Minibinder design against a Clostridium DUF3785 domain-containing protein

Target sequence: MIYKFKFEDKEYTLEEENLEYFANDENEELQEFDTEKVLELLSNSNEAEFQNAYYESCCSNCRAGKEEKKKVFDFLEFYFYAYGKNNKFITSSIDNQYDKKSFTRLNREGIVDKSYLVTVIVCKNCGMYSIEVEEFEL

Starting binder sequence: GSYITGELTAELEYKGKSYPVTFTYETPEDNEDGDLDLYRLSYKLSNEEEVATGPKDLYKLFVKALREQQ

Folding the sequences together gives this model.
Amino acid sequence: MIYKFKFEDKEYTLEEENLEYFANDENEELQEFDTEKVLELLSNSNEAEFQNAYYESCCSNCRAGKEEKKKVFDFLEFYFYAYGKNNKFITSSIDNQYDKKSFTRLNREGIVDKSYLVTVIVCKNCGMYSIEVEEFEL
Amino acid sequence: GSYITGELTAELEYKGKSYPVTFTYETPEDNEDGDLDLYRLSYKLSNEEEVATGPKDLYKLFVKALREQQ
């Protein structure tokens, strides 16, 4: 699966070859949810809009900004919520199979029992990207 | 379903400085349970090149600011 987007006239390609890491929640790991699922969700959504993000550590691949002694380092970031039941992926905030119902509504109906923050982090300079999945109480 | 858009401003503390953050959010029109029920949360931060923050910290700030508004 490949996902492409443009930011400030530069094209970024997210695929298996330029993934730095995928970090699932250590305690409440979300099953049936991997990099390919994330790229599929992004590709099917018209709502994904990456924005500037600044981190205190430079990109481990290209180290852009380190020689300039920057205090914060340039990334692009998009986040969304994944909803699970019994630690398995059910739906997401960006590709909701249940007529765009909120987590609260889906939880009340017994369809989901847990929400996860999914953060996609892209190095603005070299395009290496990472995905972080962490249980996040809404 | 039907939803409404809201906006509010809060102050983010980062390394001893305060930065204004504007949140835009979408919630169900019929949110009668009193629970926080969000379809979407987005933010705009002034002087963003000076601040390293992320969606977890900003969500906490948003919830605090929303509760104080009530």
């Amino acid at each position: 699966m490949i996902y492409k987007f443009k930011f400030e006239d530069k094209e970024y390609t997210l695929e298996e070859e330029n993934l730095e890491y995928f970090a699932n929640d250590e305690n409440e790991e979300l099953q049936e949810f991997d990099t390919e699922k994330v790229l599929e969700l992004l590709s099917n959504s018209n709502e994904a809009e990456f924005q500037n993000a600044y981190y205190e550590s430079c990109c481990s691949n290209c180290r852009a900004g380190k020689e300039e002694k920057k205090k914060v380092f340039d990334f692009l970031e998009f986040y969304f919520y994944a909803y699970g039941k019994n630690n398995k992926f059910i739906t997401s905030s960006i590709d909701n199979q249940y007529d765009k119902k909120s987590f609260t509504r889906l939880n009340r109906e017994g369809i989901v029992d847990k929400s996860y923050l999914v953060t996609v982090i892209v190095c603005k300079n070299c395009g290496m990207y990472s995905i972080e999945v962490e249980e996040f109480e809404l | 379903g039907s939803y409404i858009t809201g906006e509010l401003t809060a102050e983010l503390e980062y390394k001893g400085k305060s930065y204004p953050v504007t949140f835009t959010y979408e919630t169900p029109e019929d949110n009668e349970d009193g629970d926080l029920d969000l379809y979407r949360l987005s933010y705009k931060l002034s002087n963003e090149e000076e601040v390293a923050t992320g969606p977890k910290d900003l969500y906490k700030l948003f919830v605090k600011a929303l509760r104080e508004q009530q």

All structures and changes in binding described here come from prediction, not from measurement.

1. With R40L in place, predicted binding is far stronger than for the starting design. On the binder's third strand, R40 forms a salt bridge with target E47, whereas leucine only grazes target Y79. Meanwhile the binder's helix gains packing, with P55, K60 and V63 meeting target A53, L117 and F136, respectively. The benefit may come from this better seating of the helix. R40L is carried forward.

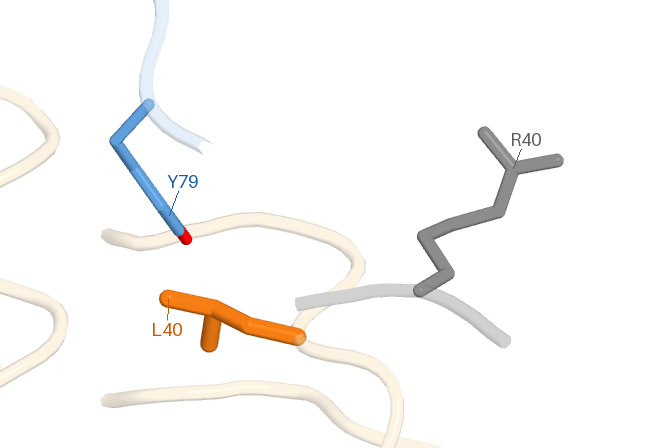
R40L near target Y79, with the old binder laid onto the new pose; the old side chain is gray, the new one orange and target residues blue. Dashes in these pictures mark polar contacts in a single prediction; a bond that most other predictions lack is treated as absent in the text.

2. For the A52R variant, we'd expect binding to be far weaker than that of the best design so far. The binder's loop residue A52 rests against target Y55 and E56, and with arginine there the binder cannot be placed reliably. The likely problem is too little room for a long side chain, even beside an acidic partner. A52 stays.

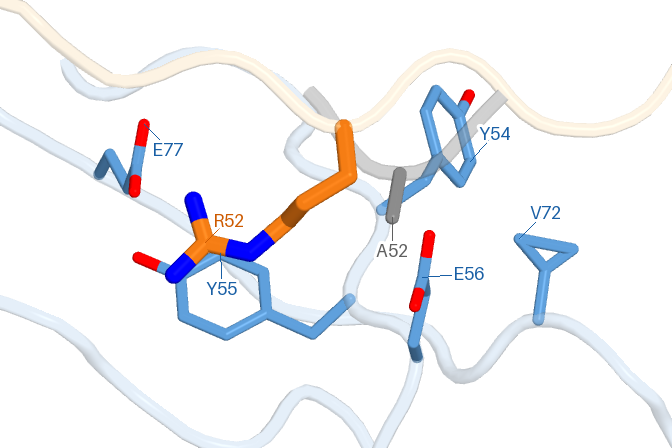
A52R among target Y54, Y55, E56, V72 and E77.

3. D33Q/P55K seems to diminish predicted affinity sharply. The binder's loop residue D33 forms salt bridges with target R105 and R108, while neutral glutamine hardly reaches R108. In the helix, P55 sits against target Q51, A53, E77 and Y79; lysine loses A53 but adds hydrogen bonds to target N52 and E77. Lost charge pairing or a poorer fit could be responsible, and neither mutation is kept.

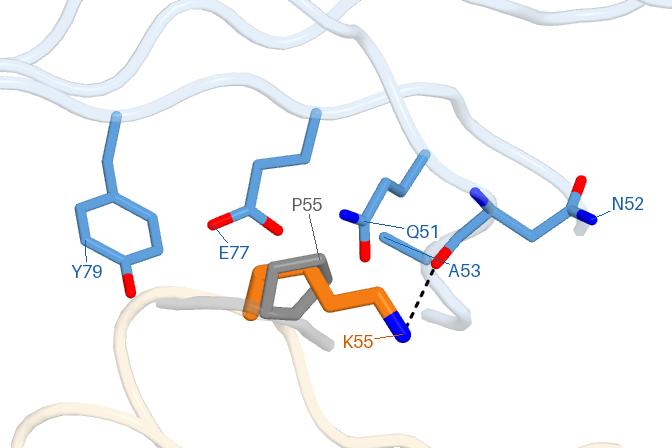
P55K with target Q51, N52, A53, E77 and Y79.

4. Should the binder carry K15L/Y43I, its affinity is predicted to hold steady. Both are loop positions at the fringe of the interface. Residue 15 skims target E56 as either lysine or leucine, and isoleucine gives up only the faint contact of Y43 with target Q51 and N52. Little appears to be at stake, and the pair is not adopted.

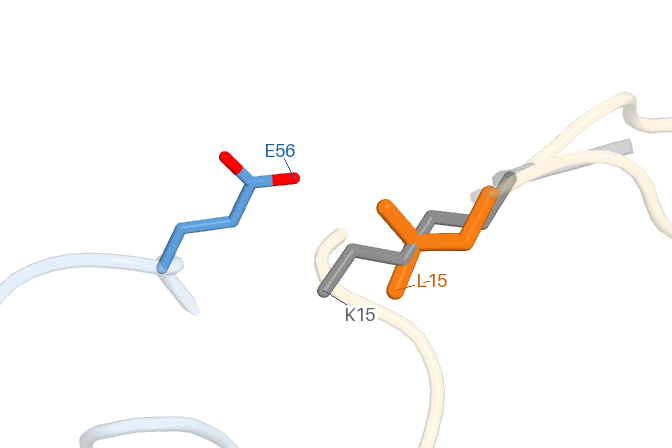
K15L beside target E56.

5. What E48Y/P55F does to modelled binding is leave it about as is. Binder loop residue 48 leans on target Y54 either way. F55 retains packing with target Y79, reaches L117 and hydrogen-bonds through its backbone to E77, but loses Q51 and A53. The binder shifts, gaining hydrogen bonds at its D37 and losing the salt bridge from its D33 to target R108. These trades may cancel, and the pair is set aside.

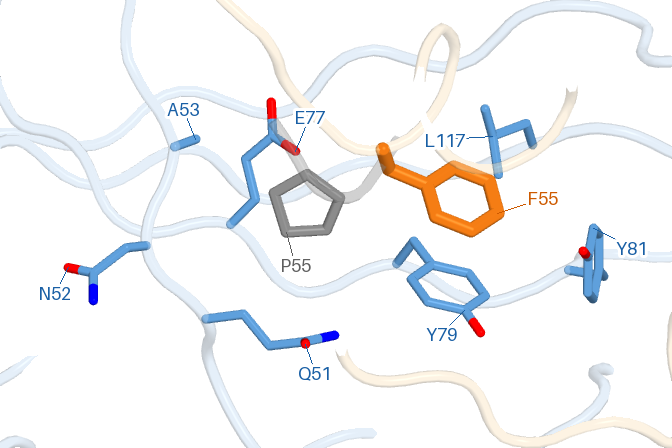
P55F with target Q51, N52, A53, E77, Y79, Y81 and L117.

6. According to the prediction, the E49D/K60E variant binds far worse than the best design so far. The binder's helix residue K60 lies against target L117 and F136 and forms a salt bridge with E134; glutamate holds none of these, and the pose shifts. Loop residue 49 loses only glancing contacts with target Y54 and V72. Charge reversal is the likelier cause, though this step cannot separate the two. Both are dropped.

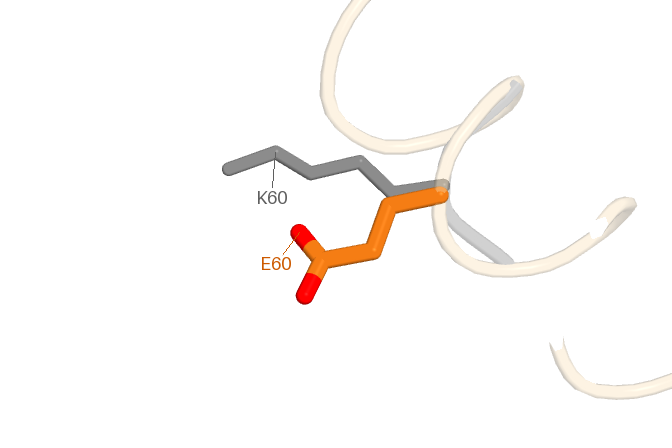
K60E, with the old binder laid onto the new pose and no target residue close enough to draw.

7. With L40I/P55M in place, computed binding is weaker than for the best design so far. Strand residue 40 still just brushes target Y79. Methionine at binder position 55 stays against target Q51 and E77 but lacks proline's packing with A53 and Y79, and binder R67 lets go of target L138. The compact proline ring may fit this patch better, although L40I could also contribute. Neither is kept.

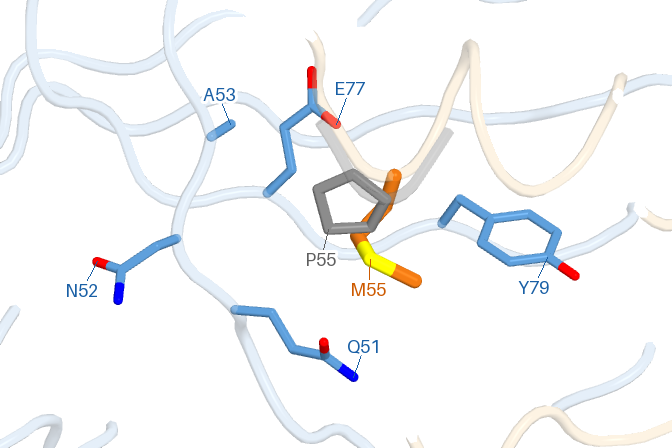
P55M with target Q51, N52, A53, E77 and Y79.

8. For the D35T/E50D variant, we'd expect binding on par with the best design so far. Binder loop residue 35 trades a hydrogen bond to target S102 for packing against F103, while remaining on T104. In another loop, residue 50 keeps its charge and moves from the edge of target V72 onto K71. The exchanges look roughly even, and neither is adopted.

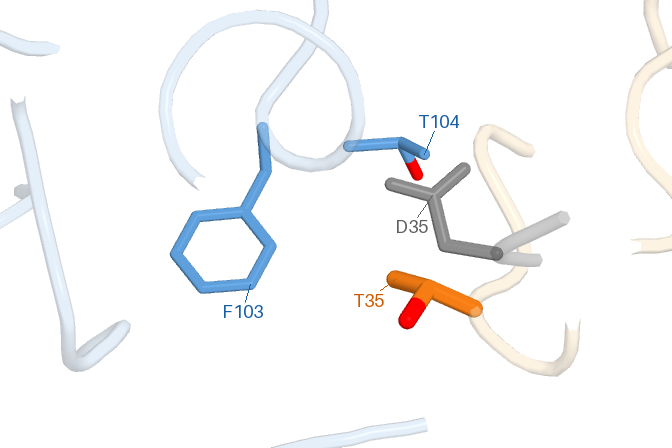
D35T near target F103 and T104, with the old binder laid onto the new pose.

9. K60E alone seems to diminish predicted affinity greatly. Glutamate still touches target F136, but the salt bridge to E134 and the packing against L117 disappear, and the binder shifts. This mutation is thus enough for a loss like that in step 6, plausibly because an attraction to target E134 becomes a repulsion. K60 stays.

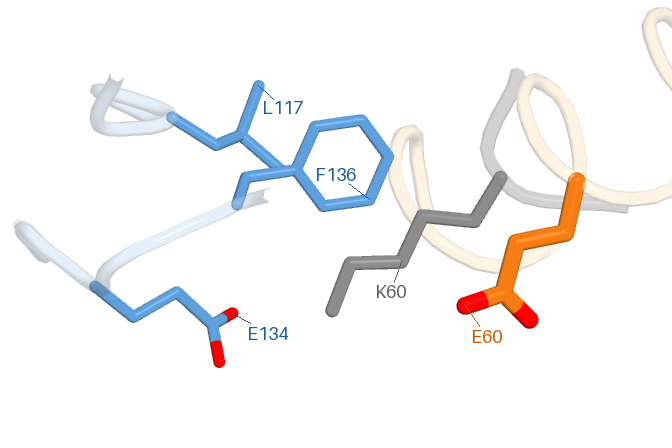
K60E with target L117, E134 and F136.

10. Should the binder carry G34F/Y59M, its affinity is expected to rise. Loop residue 34 has no lasting target contact before or after. In the helix, Y59 lies against target Y79 and Y81 and hydrogen-bonds to Y81, whereas methionine settles on Y79, L117 and F136. A flexible, nonpolar side chain may suit that hydrophobic patch. Binder D35 and D37 also gain hydrogen bonds, so G34F could be helping by reshaping their loop. Both mutations are carried forward.

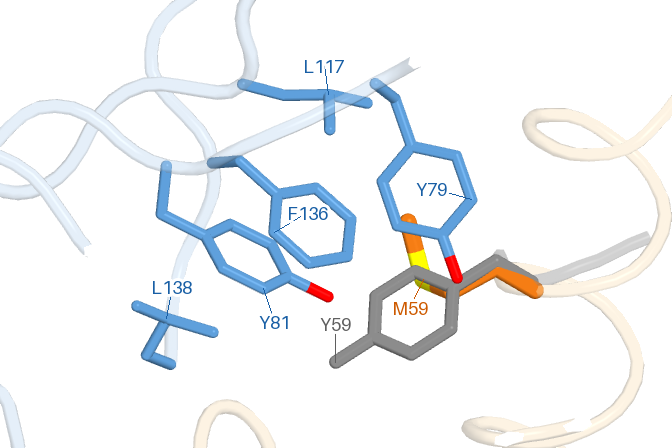
Y59M with target Y79, Y81, L117, F136 and L138.

11. What T53Y/P55N does to predicted binding is weaken it severely. Binder loop residue 53 keeps its backbone-to-backbone hydrogen bond with target Y54, and tyrosine adds packing there. Asparagine at 55 loses target A53, while binder K15 and A52 lose their contacts with target E56. Removing proline may unsettle this end of the helix, but the bulkier residue 53 could share the blame. The pair is discarded.

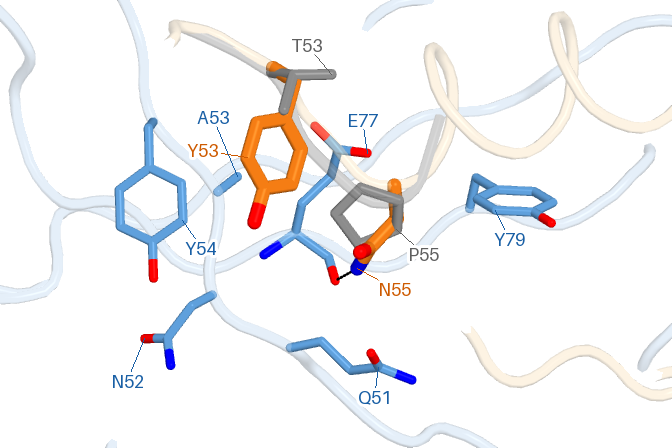
T53Y/P55N with target Q51, N52, A53, Y54, E77 and Y79.

12. According to the prediction, the E50D/V51T variant binds worse than the best design so far. In this binder loop, residue 50 loses a marginal contact with target V72, and residue 51 skims target Y54 and V72 as before. The salt bridge from binder K15 to target E56 also goes, but the local contacts do not explain the decline. Neither mutation is kept.

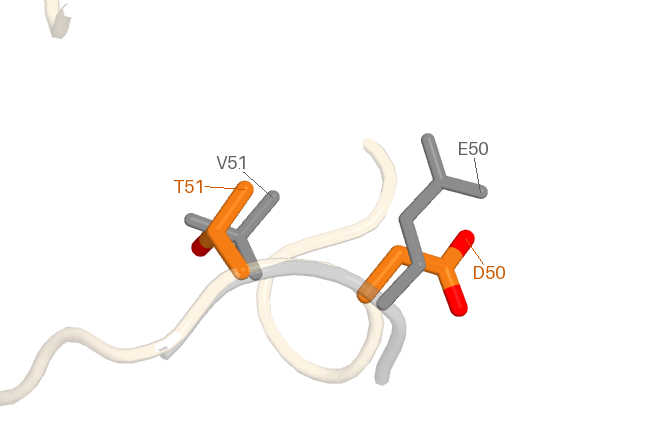
E50D/V51T, with no target residue close enough to draw.

13. With D30P/K60V in place, modelled binding is weaker than for the best design so far. Proline removes the light contact of binder loop residue 30 with target R105. Valine still meets target F136 but cannot form a salt bridge with E134. Together with step 9, this suggests that position 60 needs positive charge as well as packing, though D30P may add to the cost. Both are dropped.

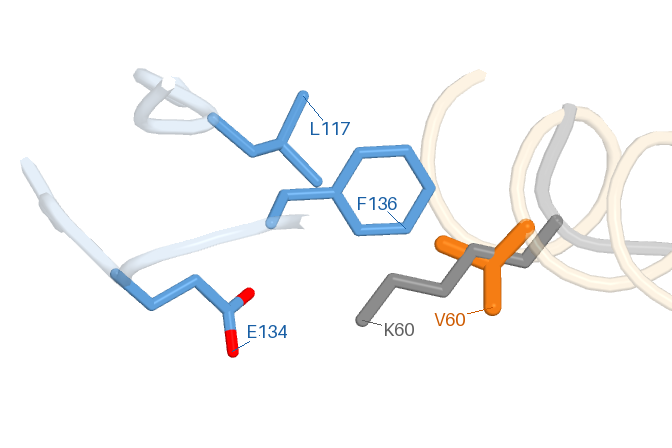
K60V with target L117, E134 and F136.

14. For the T22D/L41P variant, we'd expect stronger binding than for the best design so far. Residue 22, on the binder's second strand, makes no consistent target contact, and residue 41, on the third, only grazes target Y79 in either form. Binder D35 gains a salt bridge with target R105, so the effect may be indirect; contacts at the mutated sites do not account for it. Both mutations are carried forward.

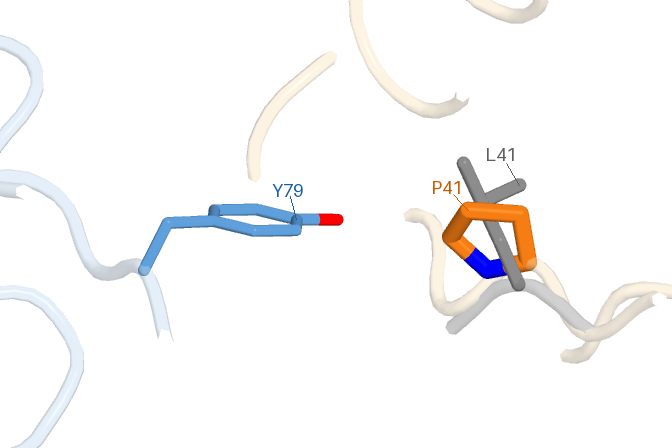
L41P beside target Y79.

15. M59K seems to diminish computed affinity. The binder's helix methionine covers target Y79, L117 and F136, while lysine keeps only Y79, and nearby binder K56 loses its salt bridge with target E132. The two side chains are of similar length, which suggests that the charged tip is what suits this hydrophobic patch poorly. M59 stays.

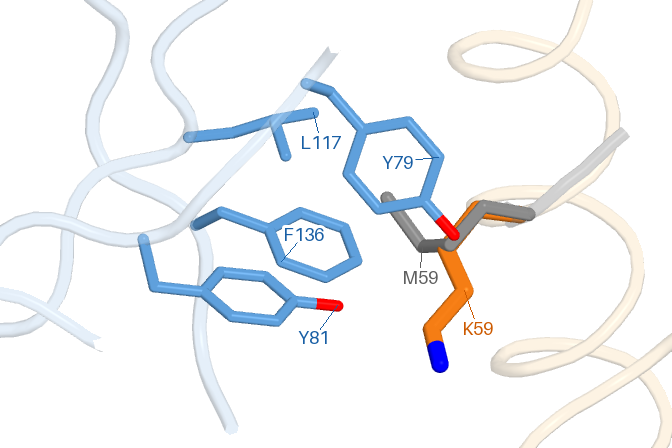
M59K with target Y79, Y81, L117 and F136.

16. Should the binder carry D35T/E50K, its predicted affinity will fall steeply. Beforehand, binder D35 hydrogen-bonds to target S102 and pairs with R105, and binder E50 lies against target K71; afterwards, no dependable pose emerges. Lysine may repel target K71. D35T is tolerated alongside E50D in step 8, but it now has a salt bridge to lose, so either loop mutation could matter. Neither is kept.

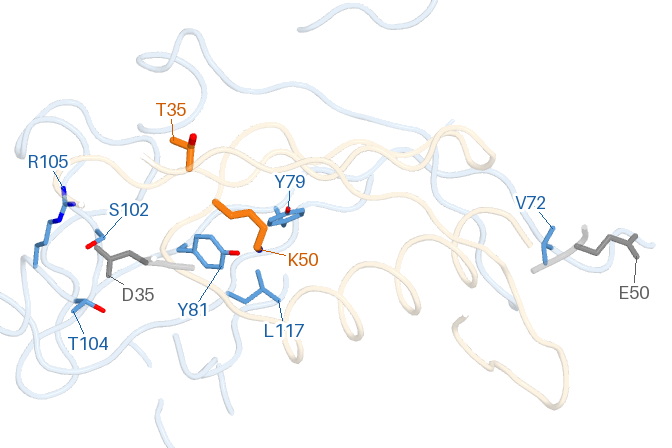
D35T/E50K laid onto the earlier design's pose, with target V72, Y79, Y81, S102, T104, R105 and L117.

17. What D37P does to predicted binding is weaken it. The binder's loop aspartate hydrogen-bonds to target Y83 and the backbone of F103, while nestling against Y81, S102 and L138. Proline keeps L138 and makes a backbone hydrogen bond to Y81, but its ring cannot replace the carboxylate's bonds, which probably explains the loss. D37 stays.

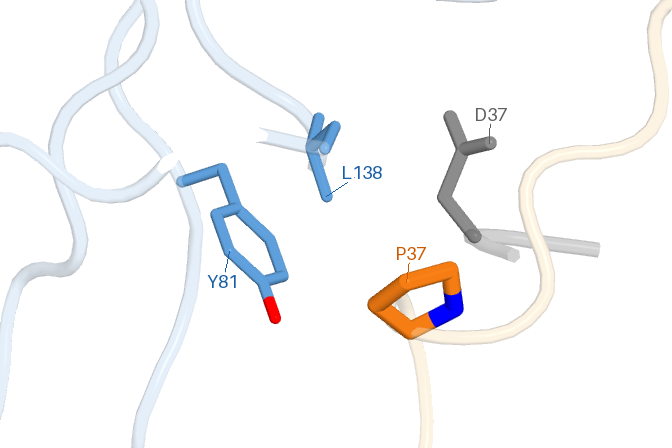
D37P near target Y81 and L138, with the old binder laid onto the new pose.

18. According to the prediction, the K44N/M59Y variant binds worse than the best design so far. Binder loop residue 44 has no stable target contact in either form. Tyrosine at 59 retains target Y79, L117 and F136 and adds packing and a hydrogen bond with Y81, so the contacts do not explain the drop. A preference for methionine would fit step 10, but both comparisons include a second mutation. The pair is discarded.

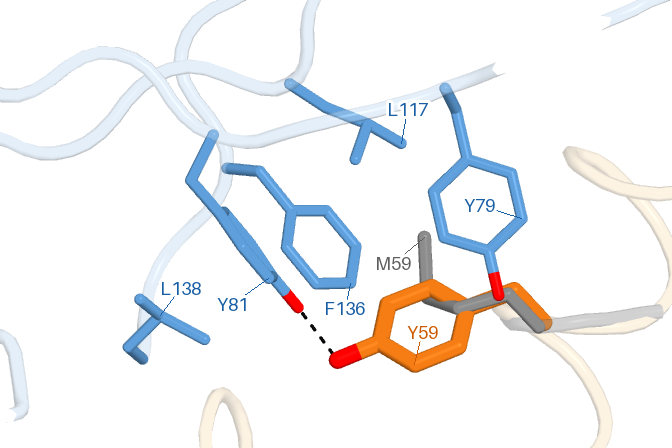
M59Y with target Y79, Y81, L117, F136 and L138.

The best design overall carries T22D/G34F/R40L/L41P/Y59M. It is predicted to bind far better than the start, and its interface is modelled with confidence.

Final binder sequence: GSYITGELTAELEYKGKSYPVDFTYETPEDNEDFDLDLYLPSYKLSNEEEVATGPKDLMKLFVKALREQQ

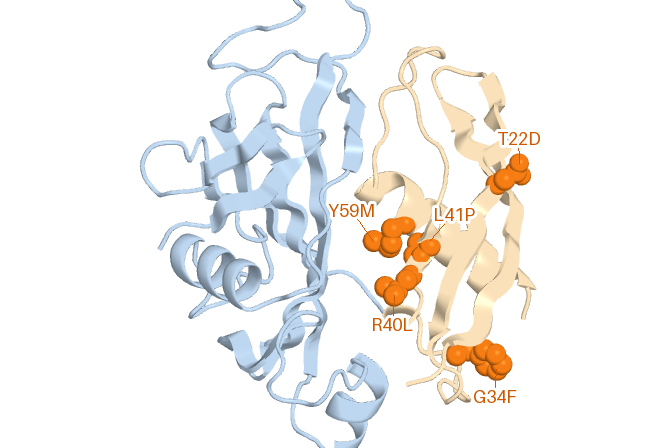
The whole final complex, with the target pale blue, the binder pale orange and side chains that differ from the start as orange spheres.

The predictions favor a binder helix that covers target Y79, L117 and F136 and pairs with the acids beside them. That means nonpolar methionine at binder position 59, and lysines at 56 and 60 for target E132 and E134. Just ahead of these, they favor a small A52 against target Y55 and E56, and retain a backbone hydrogen bond from binder T53 to target Y54. Proline remains the best-supported choice at binder position 55, although its replacements all come with a second mutation and the phenylalanine variant is predicted to do about as well.

In the binder's loop facing target S102 to R108, the predictions favor acidic side chains: D37 for hydrogen bonds to target Y83 and F103 and, less certainly, D33 and D35 for target R108 and R105. Leucine is strongly favored over arginine at binder position 40, while T22D, G34F and L41P are supported only as members of pairs. The binder changes that the predictions most clearly disfavor are arginine at 52, lysine at 59, glutamate at 60 and proline at 37, and lysine at 50, beside target K71, is also suspect.